The starting design is a nanobody that sits across a loop and the neighboring strands of the divalent ion tolerance protein CutA1, with CDR3 making most of the contact.

Target sequence: MEFYVVLITAPDEQSAREIAMKLVEEDLAKCVNIVKNITSIFTWEGKIETAPEALMIAKTRKDKFQSLMQRVKELHSYTVAEVIALPIVEGSEAYLSWLRS

Starting nanobody: EVQLVESGGGLVQPGGSLTLSCAASGFTISKLVMAWYRQAPGKKRELVAGIISNGRTEYMDSVKGRFTISRDNAKNSVYLQMNSLRAEDTAVYYCATAEYPKGYPFREERLKLWGQGTLVTVSS

Residues are numbered sequentially along each chain, not by an antibody scheme. The binder's K31 in CDR1, I52 and S53 in CDR2, and Y100 in CDR3 gather around the target loop from H76 to V80. Further along CDR3, P101 meets the target's aromatic F42 and W44, while binder K102, R110 and K112 pair with target glutamates. All structures and binding effects here are computed rather than measured, so they may be mistaken.

## Round 1: E99->F

Binder E99 rests against target W44 and T79. Replacing it with phenylalanine is predicted to impair binding. The variant has no reliable pose, so its contacts cannot explain why, and the starting sequence remains the working design.

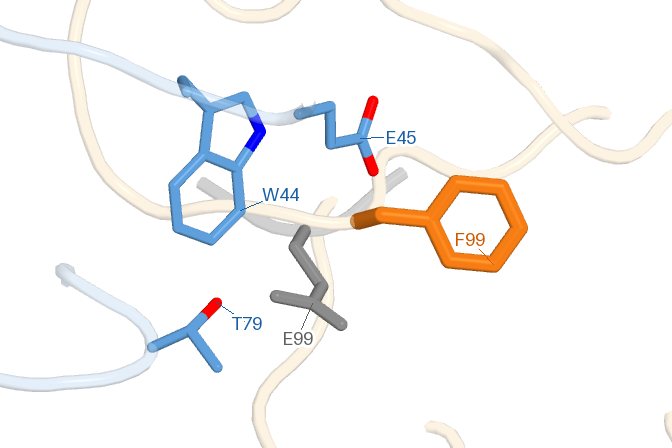
E99->F laid onto the earlier pose, with the old side chain gray, the new one orange, and target W44, E45 and T79 blue. In every panel, a dashed line is a polar contact in that particular model; some don't hold up in repeat predictions, and the text doesn't count them.

## Round 2: S53->F + Y100->F

Binder S53 hydrogen-bonds to the backbone of target S77, while Y100 lies against target S77 and Y78 and bonds to T79 through its backbone. The pair is predicted to impair binding, and no trustworthy pose emerges. Crowding at 53 or the loss of either hydroxyl could be responsible.

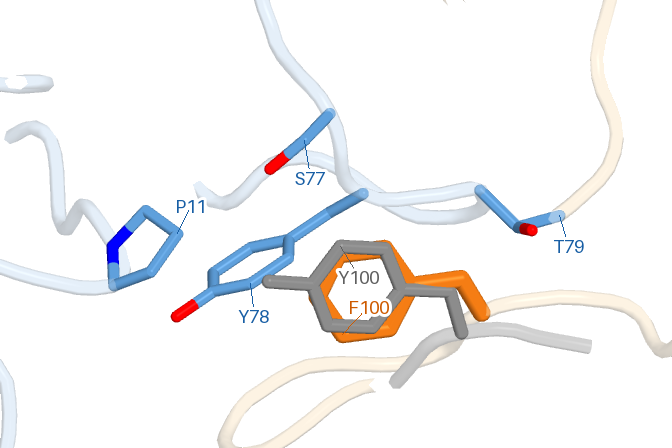
Y100->F beside target P11, S77, Y78 and T79.

## Round 3: P101->F

The binder's proline touches target F42 and W44. Phenylalanine here is predicted to improve binding greatly, and it joins the working design. It meets the same partners, probably offering their rings a much broader nonpolar face than proline can.

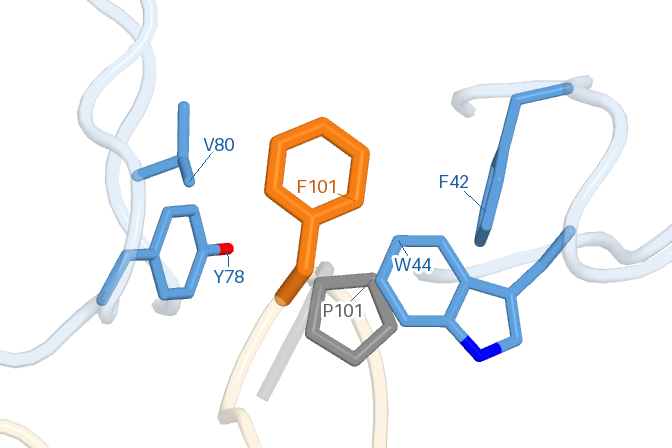
P101->F among target F42, W44, Y78 and V80.

## Round 4: N54->Q + F101->M

Binder N54 only grazes target S77, and F101 sits against target F42 and W44. Together these mutations are predicted to impair binding. Q54 gains hydrogen bonds to the backbone of target E74, L75 and H76, but M101 loses target F42. Weaker aromatic packing may outweigh the added bonds.

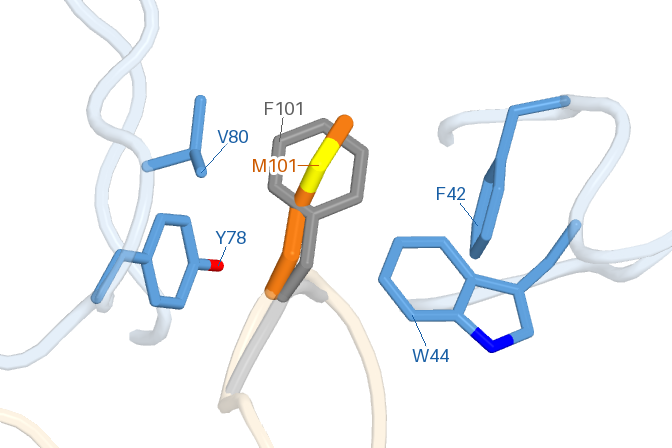
F101->M near target F42, W44, Y78 and V80.

## Round 5: K31->Q + F101->V

Binder K31 hydrogen-bonds to the backbone of target K73 and H76, while F101 covers the aromatic pair. This combination is predicted to impair binding. Q31 keeps only its backbone bond to target T79, and V101 still reaches both rings. The lost lysine bonds, valine's smaller surface, or both may account for it.

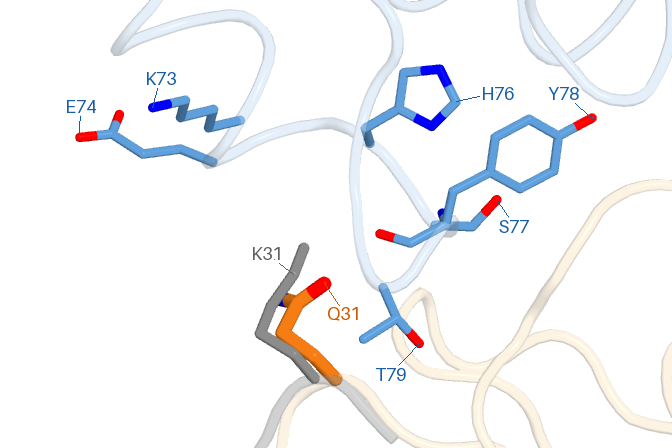
K31->Q alongside target K73, H76 and T79.

## Round 6: I52->V + F106->Y

In the working design, I52 just brushes target S77, and F106 has no lasting target contact. The two mutations are predicted to improve binding, and both carry forward.

V52 settles against target S77, while Y106 still makes no steady contact. Binder S53 and N54 gain hydrogen bonds to the backbone of target H76 and L75 respectively, though K31 loses its bond to H76. The smaller valine may let CDR2 sit closer, but a contribution from Y106 cannot be excluded.

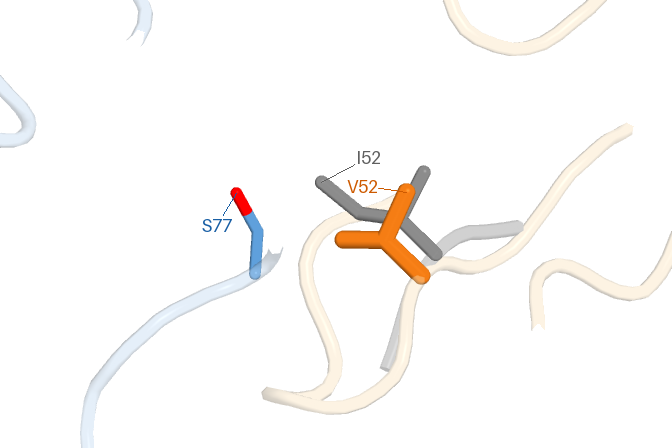
I52->V next to target S77.

## Round 7: S53->T + K102->R

Binder S53 now bonds to the backbone of target H76 and S77. Binder K102 forms salt bridges with target E53 and E82, hydrogen-bonds to T9 and lies along F42 and Y78. The substitutions are predicted to impair binding severely, leaving no dependable pose. Arginine keeps the charge, but its broad tip may not fit where lysine does; threonine could also contribute.

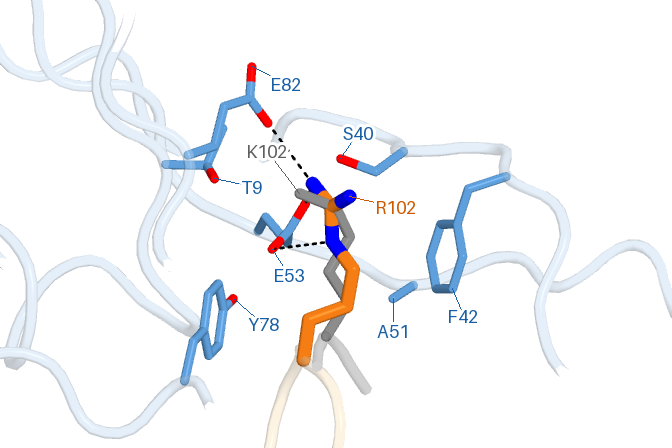
K102->R among target T9, F42, E53, Y78 and E82.

## Round 8: R110->Y

Binder R110 makes a salt bridge with target E49. Tyrosine is predicted to leave binding about the same, so arginine stays. Y110 contacts target W44, E45 and E49 and hydrogen-bonds to E49, which plausibly offsets the lost charge pair.

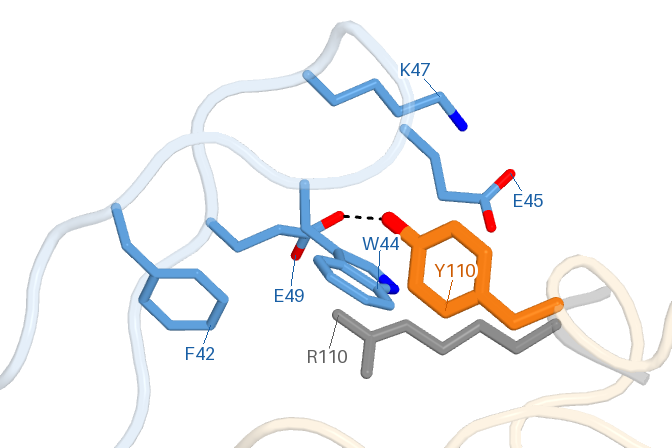
R110->Y near target W44, E45 and E49.

## Round 9: A98->G + E99->F

Binder A98 has no stable contact, and E99 now leans only on target T79. This pair is predicted to improve binding and enters the working design.

F99 lies against target W44 and T79, G98 skims T79, and binder F101 gives up target F42. E99->F fared worse in round 1, so context seems to matter. Glycine may give the loop freedom to seat the ring, or the mutations adopted since then may accommodate it.

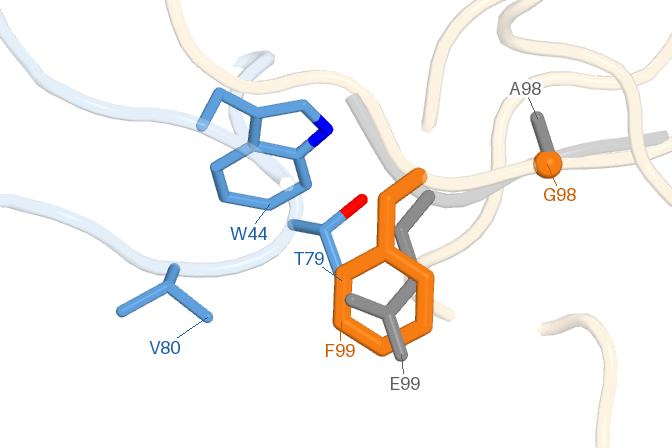
A98->G + E99->F beside target W44, T79 and V80.

## Round 10: R107->K + R110->M

Both binder arginines now pair with target E49, and R110 also rests on target W44. Replacing them is predicted to impair binding. Both salt bridges vanish and M110 scarcely reaches W44, although binder F101 regains target F42. The lost charge pairing is a likely cost, with little of the compensation tyrosine offered.

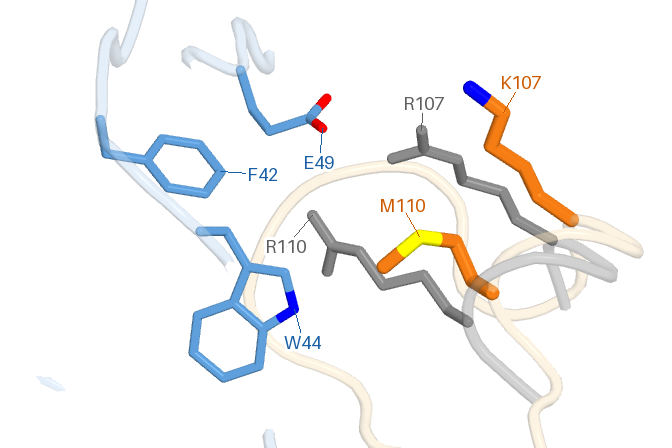
R107->K + R110->M near target F42, W44 and E49.

## Round 11: V52->K + Y100->T

Binder V52 and Y100 both touch target S77, and Y100 also engages target Y78 and T79. These mutations are predicted to impair binding sharply. No reliable pose results, so a long, charged lysine crowding the loop and the missing tyrosine ring are only possible explanations.

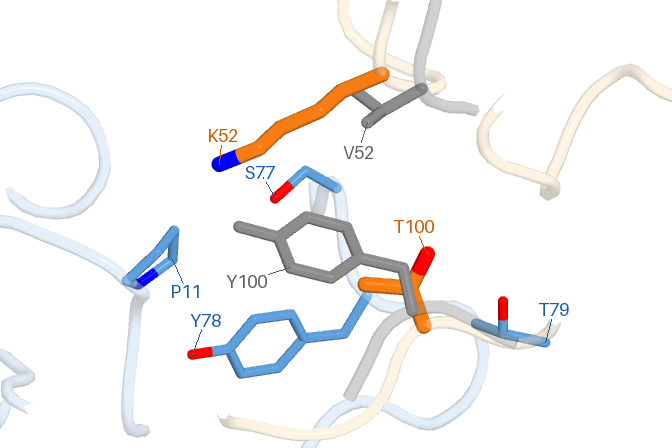
V52->K + Y100->T around target S77, Y78 and T79.

## Round 12: V52->I + F101->M

Binder V52 sits against target S77, while F101 now contacts target W44, Y78 and V80. Changing both is predicted to impair binding heavily. I52 makes only glancing contact and M101 loses target Y78. Hydrogen bonds from binder N54 to target L75 and binder K102 to target T9 also disappear, suggesting that both CDRs sit less snugly.

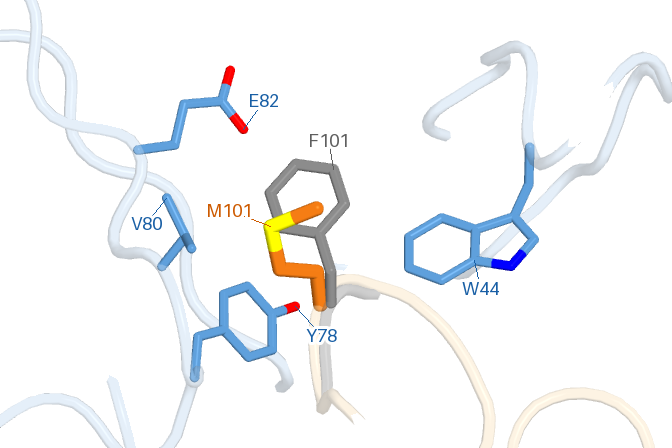
F101->M beside target W44, Y78 and V80.

## Round 13: S53->N + Y100->I

Binder S53 holds the backbone of target H76 and S77, and Y100 runs along target S77 to T79. The pair is predicted to impair binding greatly.

I100 retains tyrosine's contacts, but N53 bonds to the backbone of target Y78 instead. Despite some gains elsewhere, binder K31 loses target K73, and binder K102 loses target T9 and Y78. The interface may have shifted at these lysines' expense.

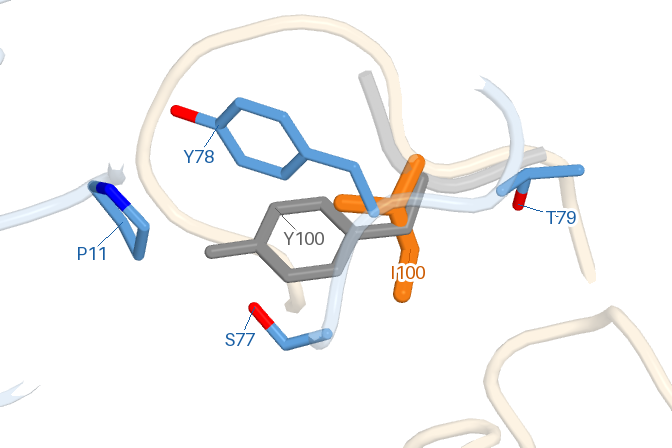
Y100->I alongside target P11, S77, Y78 and T79.

## Round 14: S53->I + K102->S

Binder S53 bonds to the target loop's backbone, and K102 bridges target E53 and E82. This variant is predicted to impair binding severely and cannot be placed with confidence. That fits the chemistry: isoleucine has no hydroxyl, and serine lacks lysine's reach and charge.

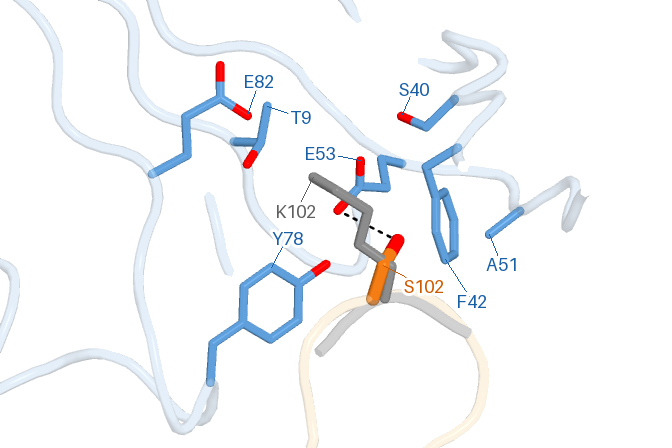
K102->S among target T9, F42, E53, Y78 and E82.

## Round 15: F101->D + R110->M

Binder F101 nestles among target W44, Y78 and V80, while R110 touches target W44 and pairs with E49. The mutations are predicted to impair binding by a wide margin, with no credible pose. Putting a carboxylate into a nonpolar patch is probably costly, as is surrendering a salt bridge.

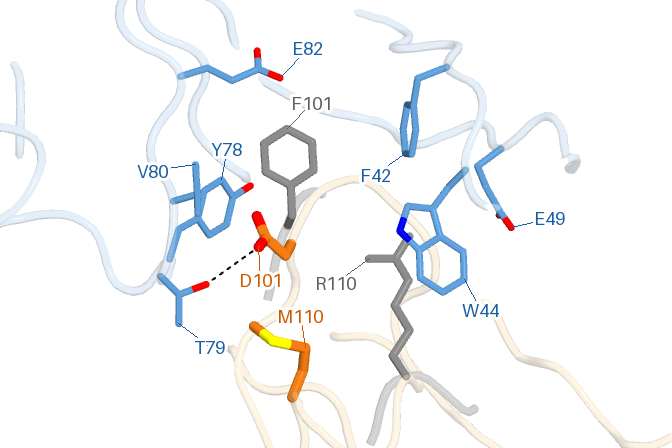
F101->D + R110->M near target W44, E49, Y78 and V80.

## Round 16: R56->V + G98->L

Binder R56 hydrogen-bonds to target S15, and G98 lightly touches target T79. Together the replacements are predicted to impair binding strongly, and the pose becomes uncertain. Valine cannot supply arginine's hydrogen bond, and leucine may crowd the base of CDR3.

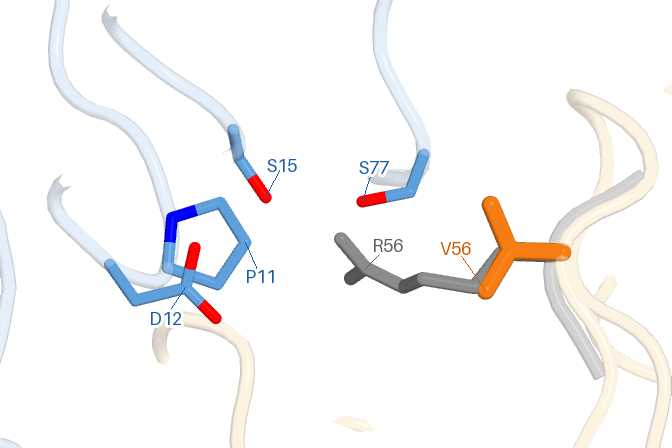
R56->V laid onto the earlier pose, near target P11, D12, S15 and S77.

## Round 17: S53->T + F101->W

Binder S53 bonds to target H76 and S77, and F101 meets target W44, Y78 and V80. Enlarging both is predicted to impair binding. T53 keeps its bonds and W101 trades target V80 for F42, but binder K31 and K102 lose their bonds to target K73 and T9. The added bulk may nudge those lysines out of place.

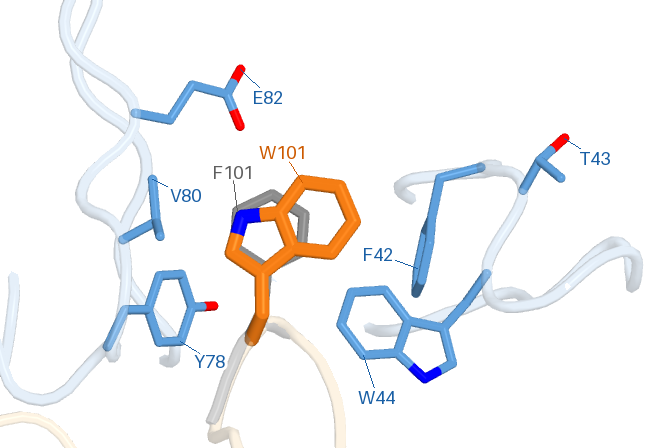
F101->W among target F42, W44, Y78 and V80.

## Round 18: N54->T

Binder N54 hydrogen-bonds to the backbone of target L75 and rests against H76 and S77. Threonine is predicted to leave binding essentially unchanged and is not adopted. It keeps only the S77 contact, and binder S53 loses its bond to target H76, suggesting that these extra contacts contribute little.

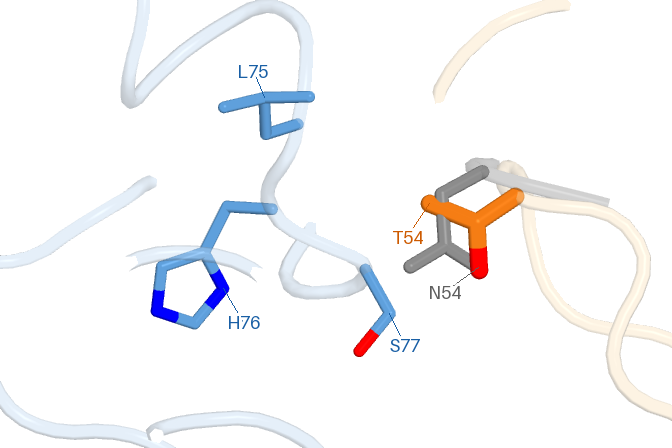
N54->T beside target L75, H76 and S77.

## What CutA1 wants from a binder

The best design overall comes from round 9. It carries I52->V + A98->G + E99->F + P101->F + F106->Y, has a confidently modelled interface, and is predicted to bind far better than the start.

Final nanobody: EVQLVESGGGLVQPGGSLTLSCAASGFTISKLVMAWYRQAPGKKRELVAGIVSNGRTEYMDSVKGRFTISRDNAKNSVYLQMNSLRAEDTAVYYCATGFYFKGYPYREERLKLWGQGTLVTVSS

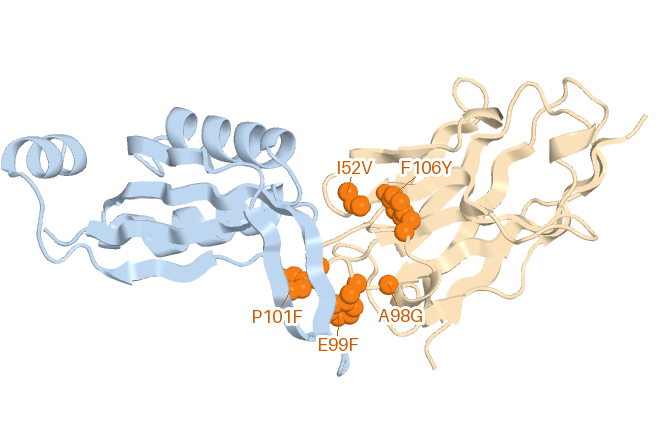
The final complex, with the target pale blue, the binder pale orange, and side chains that differ from the start as orange spheres.

The predictions most clearly favor phenylalanine at binder position 101, against the nonpolar patch around target W44, Y78 and V80. They also favor F99 together with G98, and a compact V52 beside target S77, a gain seen only alongside Y106.

Around that core, they favor keeping binder K31, S53 and Y100 along the target loop, K102 between target E53 and E82, and positive side chains facing target E45 and E49. Binder position 54 tolerates threonine, and 110 tolerates tyrosine.

They disfavor bulk at binder positions 52, 53 and 98, and replacing Y100, F101 or K102, even with similar residues, although these warnings all come from paired mutations. Extra contacts alone do not ensure better predicted binding; what seems to count is adding them while the rest of the interface stays well seated.